Client: The target is a VOC domain-containing protein, possibly one domain of a longer chain, and the binder is a nanobody. I'll write target residues as "target F36"; the rest are the binder's, numbered straight along the chain rather than by an antibody scheme.
Target sequence: MDWTLEVIVVPVSDLDRSKRFYEEQLGFKVDHDTTFSEDARVLQLTPPGSGCSIVMGKGIVKGEPGTLKGVQLVVSDLEKARAQLVERGVEVGEIVRMNEADGGSFIFFDDPDGNSWAVQEIKARATGGEWK
Starting nanobody: QVQLVESGGGLVQAGGSLRLSCAASGFTGNALYMAWYRQAPGKEREWVAAIFPTFGTERYADSVKGRFTISRDNAKNTVYLQMNSLKPEDTAVYYCNVLVITEGKDSEDYWGQGTQVTVSA

Modelled complex:
């Protein structure tokens, strides 16, 4: 029996700001954006090639904004990914190389609320963005 | 095929209570939310309440807070709207709505046929 991680909650304080960040700056696809009232809204986005989505809510999601830590994405070309993020206005650090011999390479960035993300390079994923 | 069937509507005097049910069948995806809407004659459809299973939360329109309660029974695949302290202004056709996430994160928005609630003065 397979176990699949389908949804991660991202606690945010301003859905319009977060939607622009994840959709426009990170390139995630908006799956659903439903407004029930001024105080109730649900937003779901999916990273390209991922089977796992992120969900945010106004008046729906429990948790303090900015408290998600340690979520990791993988890309096939970290130099290109970093350049794209910088061009789109994401404040991202330099590439961190954890071990010269085995080539663990990472960048880190925060969303507007301080939720933290890591991106690792796995060059073998150069076949269109689907995870393996 | 997804189908939503509402029941439990009827005629009730002001101050009375009704319990609406929405029996859901035929869907294999996850519901992101289940909701109730209502439409009075000559008015736009308006949201009443929603339940978000993943988050364990319920939300209500200001006009019904404290009087209405949304709930669900997973075993029966049914959503309920308990309506207390009914007012003539609550007179409307009540619709069940479910957003189901299906294949590849695609989704479909399903609606029931509606059930009439009439609150007499």
């Amino acid at each position: 029996m397979d176990w699949t991680l389908e949804v991660i909650v991202v606690p945010v304080s301003d859905l319009d700001r977060s939607k622009r960040f994840y959709e426009e700056q990170l390139g995630f696809k908006v799956d659903h954006d439903t407004t029930f009232s001024e105080d109730a809204r649900v937003l779901q986005l999916t990273p390209p090639g991922s089977g796992c989505s992120i969900v945010m809510g106004k008046g729906i999601v429990k948790g303090e904004p900015g408290t998600l830590k340690g979520v990791q994405l993988v890309v096939s070309d970290l130099e290109k990914a970093r350049a794209q993020l910088v061009e789109r206005g994401v404040e991202v650090g330099e590439i961190v190389r954890m071990n010269e011999a085995d080539g663990g390479s990472f960048i880190f960035f925060d969303d507007p609320d301080g939720n933290s993300w890591a991106v690792q390079e796995i060059k073998a994923r150069a076949t269109g963005g689907e995870w393996k | 095929q997804v189908q939503l069937v509402e029941s439990g509507g009827g005629l009730v005097q002001a101050g009375g209570s009704l319990r609406l049910s929405c029996a859901a069948s035929g869907f294999t995806g996850n519901a992101l939310y289940m909701a109730w809407y209502r439409q009075a004659p000559g008015k736009e459809r308006e949201w009443v309440a929603a339940i978000f299973p993943t988050f364990g939360t319920e939300r209500y329109a200001d006009s019904v807070k404290g009087r209405f309660t949304i709930s669900r029974d997973n075993a029966k695949n049914t959503v309920y709207l308990q309506m207390n302290s009914l007012k003539p202004e609550d007179t409307a056709v009540y619709y069940c709505n479910v957003l189901v996430i299906t294949e590849g994160k695609d989704s479909e928005d399903y609606w029931g046929q509606g059930t009439q609630v009439t609150v007499s003065a």
How does the starting design sit?

Consultant: Every structure and every binding outcome we discuss is computed by a prediction model, not measured in a laboratory. In the model, CDR2 covers a greasy patch: F52 rests against target F36, V42 and I60, while F55 reaches target V9, V55, I60 and V61. A50 and the framework residue W47 also touch target F36. Around that patch, T57 hydrogen-bonds to the backbone of target I60, and R59 to the backbones of target D39 and G59. From CDR1, Y33 lies against target T34, F36 and V42 and hydrogen-bonds to T34. CDR3 gathers around target H32 through L99, I101 and S107, and K105 forms a salt bridge with target E6.

Client: Start with E108Y, near the end of CDR3. What does an aromatic residue do there?

Consultant: It is predicted to bind about as tightly as the starting design, which remains the current lead. E108 has no lasting contact with the target, and neither does Y108. The position probably lies too far out for its chemistry to matter much.

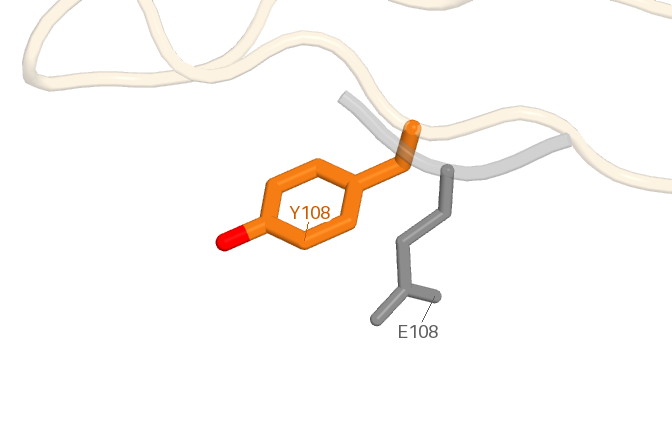
Close-up of E108Y, old side chain gray and new one orange; target residues are blue in these views, but none is close enough to be drawn here. Here and below, any dashes link polar atoms that lie close in one sampled model; only those that persist from model to model count as bonds in the text.

Client: Next, L99I, also in CDR3.

Consultant: No real change in predicted binding, so the lead stands. L99 sits against target H32, and I99 does the same; the backbone of neighbouring V100 also gains a hydrogen bond to H32. One greasy side chain has replaced another of the same size, which likely explains the tie.

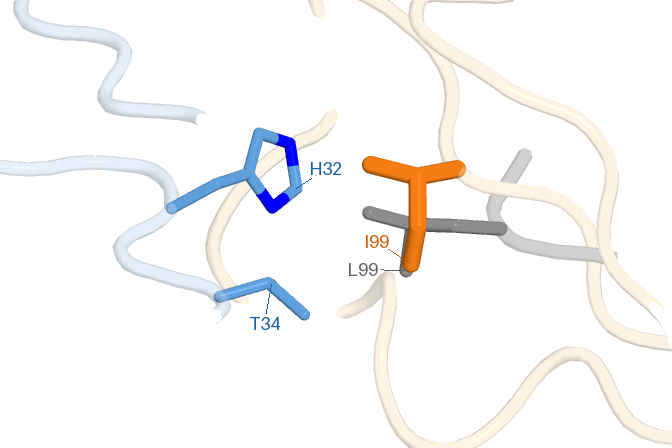
Close-up of L99I, with target H32 and T34.

Client: In CDR2, F52L trades an aromatic ring for a smaller greasy side chain. How does it fare?

Consultant: About level with the current lead, by prediction, and it is not carried forward. F52 touches target F36, V42 and I60; L52 keeps V42 and I60 but gives up F36. Leucine is still greasy enough, it seems, to suit this patch.

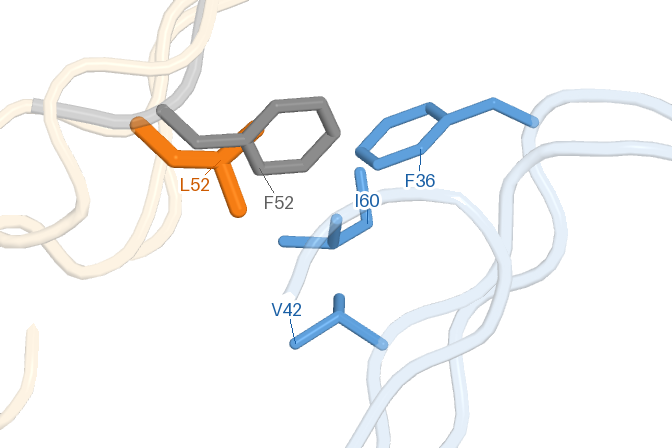
Close-up of F52L, with target F36, V42 and I60.

Client: Back to position 99, this time with a large aromatic: L99W.

Consultant: The model again expects roughly equal binding, and the lead is unchanged. W99 stays against target H32, but its neighbours shift. Y33 moves from touching target T34 to touching H32, and S107 loses its hydrogen bond to H32, while I101 reaches target Q44 and K105 reaches T46. These gains and losses may simply offset each other.

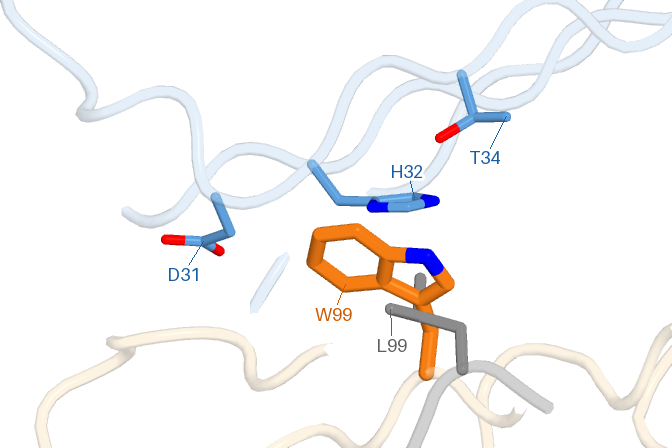
Close-up of L99W, with target D31, H32 and T34.

Client: T57S, in CDR2, removes a methyl group and keeps the hydroxyl.

Consultant: That design is predicted to match the current lead, not beat it. T57 hydrogen-bonds to the backbone of target I60 and touches K62. S57 keeps the hydrogen bond and loses the K62 contact, so the shared hydroxyl is probably what counts.

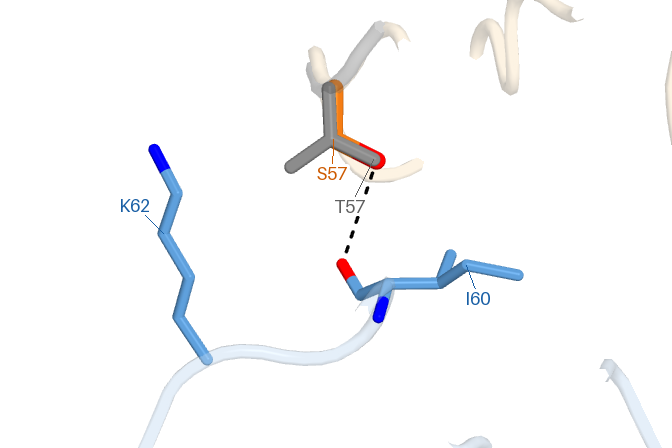
Close-up of T57S, with target I60 and K62.

Client: And F55L, at the tip of CDR2?

Consultant: It is predicted to bind more tightly, and F55L becomes part of the current lead. The contacts don't explain why: F55 and L55 both touch target V9, V55, I60 and V61. Perhaps the smaller leucine simply fits this greasy spot more easily.

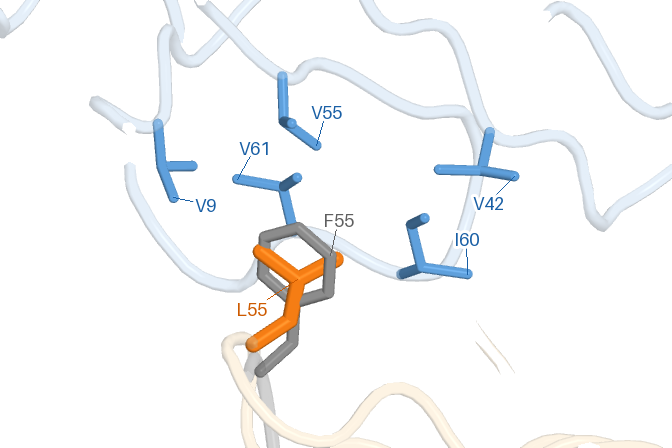
Close-up of F55L, with target V9, V42, V55, I60 and V61.

Client: With L55 in place, consider A50T, at the start of CDR2.

Consultant: Here too the design is predicted to bind more tightly, so the lead now carries F55L and A50T. Both A50 and T50 touch target F36, so the contact list gives no clear cause. Threonine's slightly larger side chain may fill the space better.

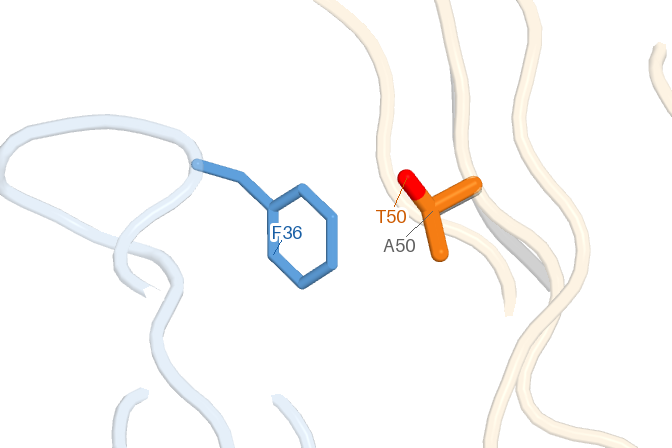
Close-up of A50T, with target F36.

Client: Now two swaps at once on that lead: T57S+L99I.

Consultant: Predicted binding is about the same, and the lead stays put. S57 still hydrogen-bonds to the backbone of target I60, now touching I60 rather than K62, and I99 still rests on H32. The backbone of K105 also picks up a hydrogen bond to target K29. Both swaps are conservative, which fits the small effect.

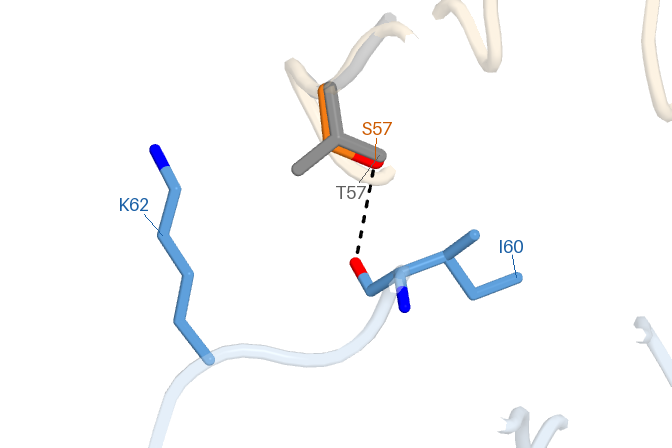
Close-up of T57S from the design T57S+L99I, with target I60 and K62.

Client: The same two positions, with different chemistry: T57N+L99R.

Consultant: This one is predicted to bind far more weakly, and it is dropped. N57 hydrogen-bonds to the backbones of target G59 and I60 but leaves K62, and R99 still touches H32. Elsewhere, L32 loses target V42, Y33 loses its hydrogen bond to H32 and L55 loses V9. A charged arginine where greasy residues were tolerated is a plausible cause, but the two swaps were not separated.

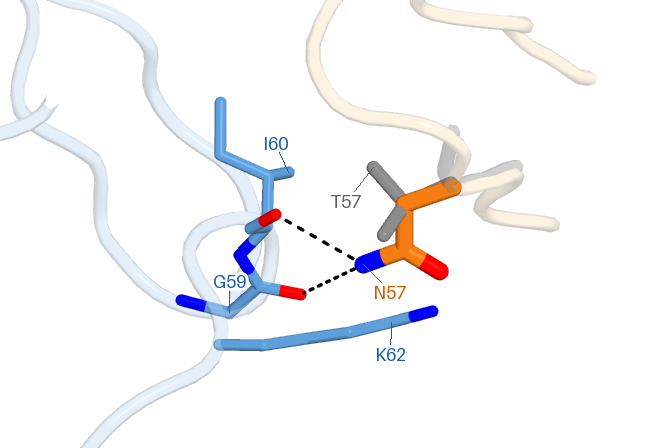
Close-up of T57N from the design T57N+L99R, with target G59, I60 and K62.

Client: F52Y+S107Q adds a hydroxyl in CDR2 and a longer polar side chain in CDR3.

Consultant: Far weaker binding is predicted, so the current lead is kept. The swapped residues hold on to their own contacts: Y52 touches target F36, V42 and I60, and Q107 keeps the hydrogen bonds of S107 to H32 and the backbone of D31. The losses are nearby, where Y33 no longer hydrogen-bonds to target T34, nor T57 to the backbone of I60. Placing a polar hydroxyl in a greasy patch may be costly, though Q107 could equally be responsible.

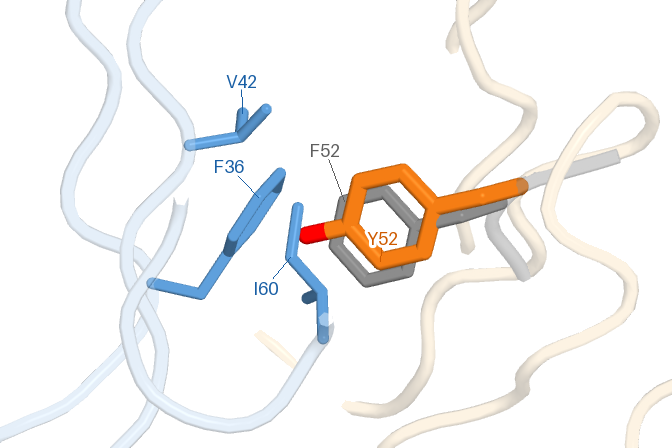
Close-up of F52Y from the design F52Y+S107Q, with target F36, V42 and I60.

Client: What about T50L, a bulkier and greasier residue at position 50?

Consultant: The prediction is much weaker binding, and T50 stays. L50 still touches target F36, but Y33 loses both its packing and its hydrogen bond to target T34, and L32 shifts from V42 to V55. D106 also ends up near target D31, where like charges repel. The extra bulk probably disturbs its neighbours.

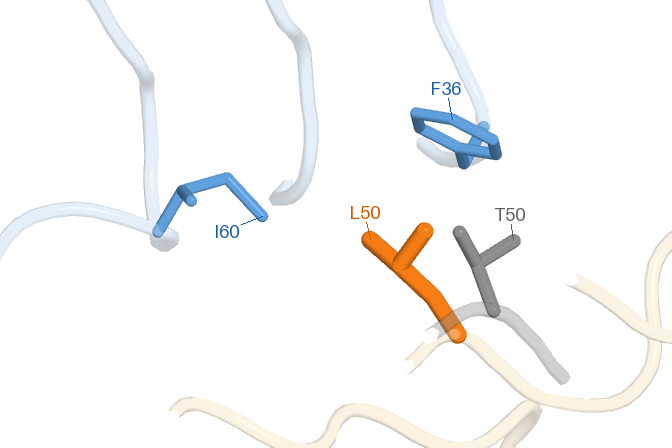
Close-up of T50L, with target F36 and I60.

Client: T57D+D106N puts a negative charge in CDR2 and removes one from CDR3.

Consultant: It is predicted to bind more weakly, so neither swap is kept. D57 still touches target K62 but loses the hydrogen bond to the backbone of I60. D106 forms a salt bridge with target K29 in the lead; N106, being uncharged, cannot, and only grazes it. R59 also loses its hydrogen bond to the backbone of D39. Either swap could account for the drop.

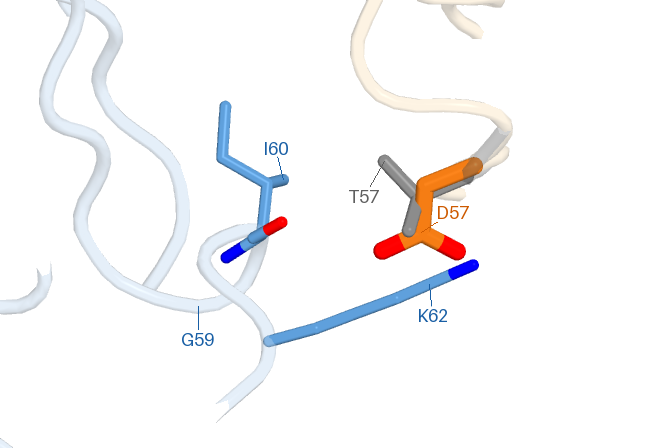
Close-up of T57D from the design T57D+D106N, with target G59, I60 and K62.

Client: N30Y+T54I changes one residue in CDR1 and one in CDR2.

Consultant: The pair is predicted to bind more tightly, and both swaps join the current lead. Neither N30 nor T54 has a lasting contact with the target. Y30 now lies against target V7 and hydrogen-bonds to Q44, and I54 also touches V7. New greasy contact at V7 is the likely gain, but this design cannot say which swap matters more.

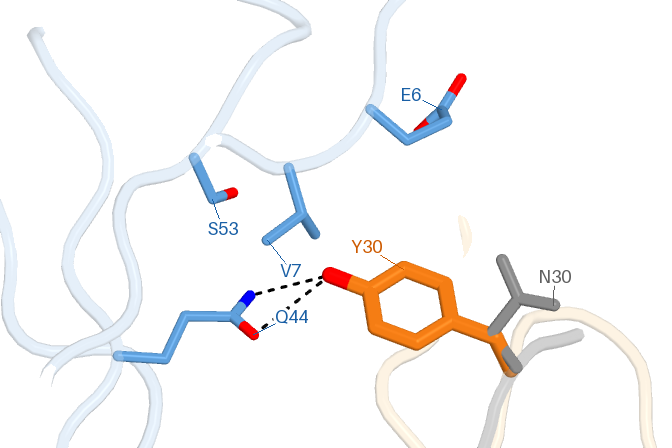
Close-up of N30Y from the design N30Y+T54I, with target E6, V7, Q44 and S53.

Client: Then test position 30 alone, with I54 kept: Y30S.

Consultant: Weaker binding is predicted, and Y30 stays. S30 loses both the V7 contact and the hydrogen bond to Q44. Y33 also loses its hydrogen bond to H32, and K105 its bond to the backbone of G51. Serine is probably too small to replace the tyrosine, which therefore seems to contribute in its own right.

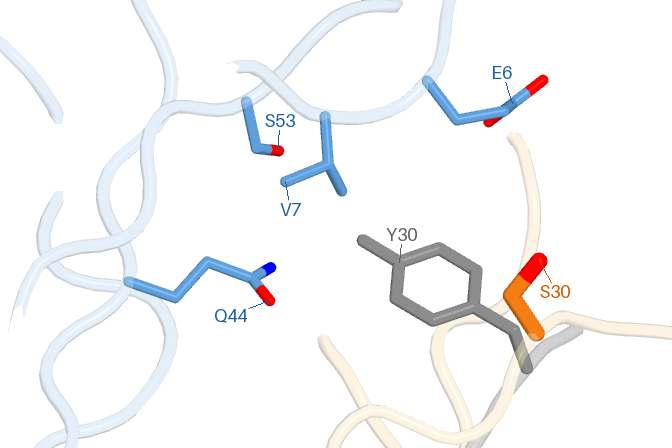
Close-up of Y30S, with target E6, V7, Q44 and S53.

Client: Y30F+L55A keeps the ring at 30 without its hydroxyl, and trims position 55.

Consultant: It is predicted to bind far more weakly than the current lead, which is unchanged. F30 touches target V7 and E6 but has no hydrogen bond to Q44. A55 loses V9 and V55 and only grazes I60, V61 and K62. The loss of greasy surface at 55 is a reasonable suspect, though F30 was changed alongside it.

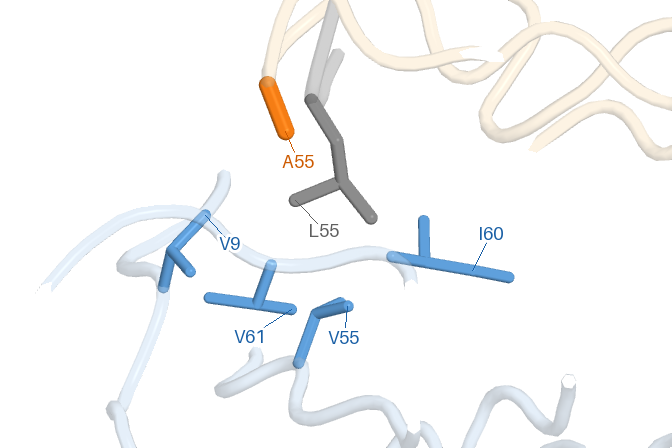
Close-up of L55A from the design Y30F+L55A, with target V9, V55, I60 and V61.

Client: Another pair at those positions: Y30R+L55F.

Consultant: This design is also predicted to bind more weakly, and is set aside. R30 keeps the hydrogen bond to target Q44 but loses V7, as might be expected when a charged side chain replaces an aromatic one. F55 touches the same target residues as L55. The two effects remain unseparated.

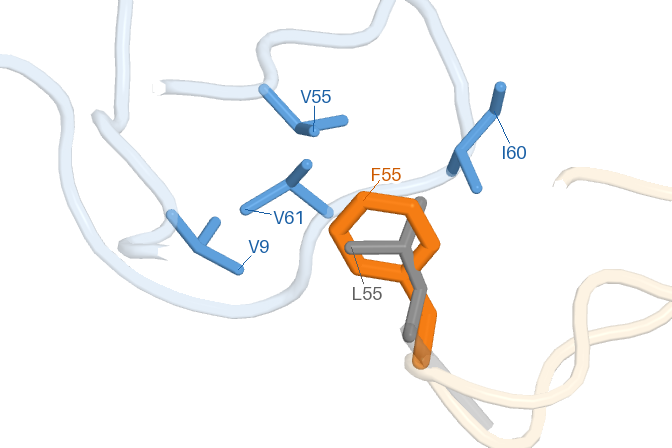
Close-up of L55F from the design Y30R+L55F, with target V9, V55, I60 and V61.

Client: Y33R+I101V, one swap in CDR1 and one in CDR3?

Consultant: Much weaker binding is predicted, and the lead holds. Y33 touches target T34, F36 and V42 and hydrogen-bonds to H32 and T34, while I101 touches Q44. The model cannot place R33 or V101 reliably, so their contacts can't be read. A charge in place of an aromatic ring beside greasy residues is the likelier problem, but that is unproven.

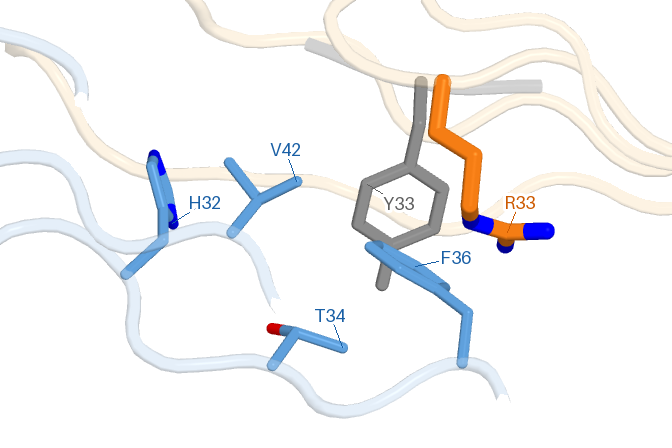
Close-up of Y33R from the design Y33R+I101V, with target H32, T34, F36 and V42.

Client: And Y33F, which removes only the hydroxyl?

Consultant: Predicted binding is about equal, so Y33 is retained. F33 loses the hydrogen bonds to H32 and T34 but still lies against T34, F36 and V42. The ring therefore seems to matter more than the hydroxyl.

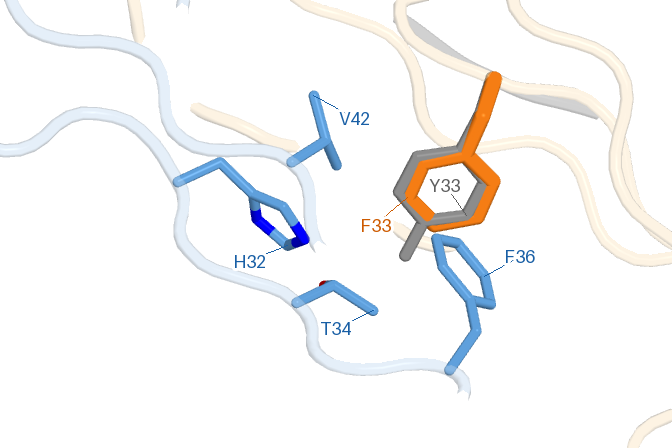
Close-up of Y33F, with target H32, T34, F36 and V42.

Client: Which design is the best overall, then?

Consultant: The one carrying N30Y+A50T+T54I+F55L, which is predicted to bind far more tightly than the starting design.
Best design: QVQLVESGGGLVQAGGSLRLSCAASGFTGYALYMAWYRQAPGKEREWVATIFPILGTERYADSVKGRFTISRDNAKNTVYLQMNSLKPEDTAVYYCNVLVITEGKDSEDYWGQGTQVTVSA

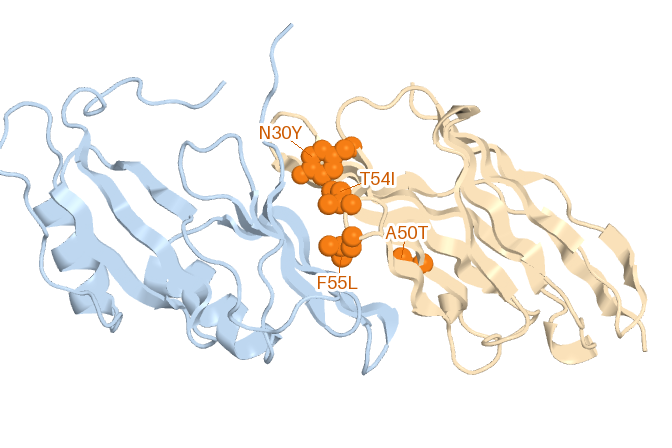
The whole final complex, target pale blue and binder pale orange, with the side chains that differ from the start as orange spheres.

Client: What does this target want from a binder?

Consultant: The predictions favor a greasy, well-fitted centre with polar contacts around it. At 55, leucine suits target V9, V55, I60 and V61 better than phenylalanine did in the starting design; alanine appeared only in a much weaker pair. Position 52 accepts phenylalanine or leucine, while tyrosine there is doubtful. Position 50 wants something small: threonine is favored over alanine, and leucine is much worse. Position 33 needs an aromatic ring, with or without the hydroxyl.

At the edge, tyrosine at 30 earns its place through target V7 and Q44. Isoleucine at 54 also reaches V7, but was never tested alone. At 57, keep a small hydroxyl side chain, threonine or serine, for the backbone of target I60. Position 99, against H32, takes leucine, isoleucine or tryptophan; arginine is suspect. K105, which pairs with target E6, and R59, which holds the backbones of D39 and G59, look useful but were never swapped.

Avoid bulk at 50, and be wary of charge at 33 or 99 and of losing the negative charge at 106, near target K29. Those last cautions come from paired swaps, so they are leads to test singly, not settled rules.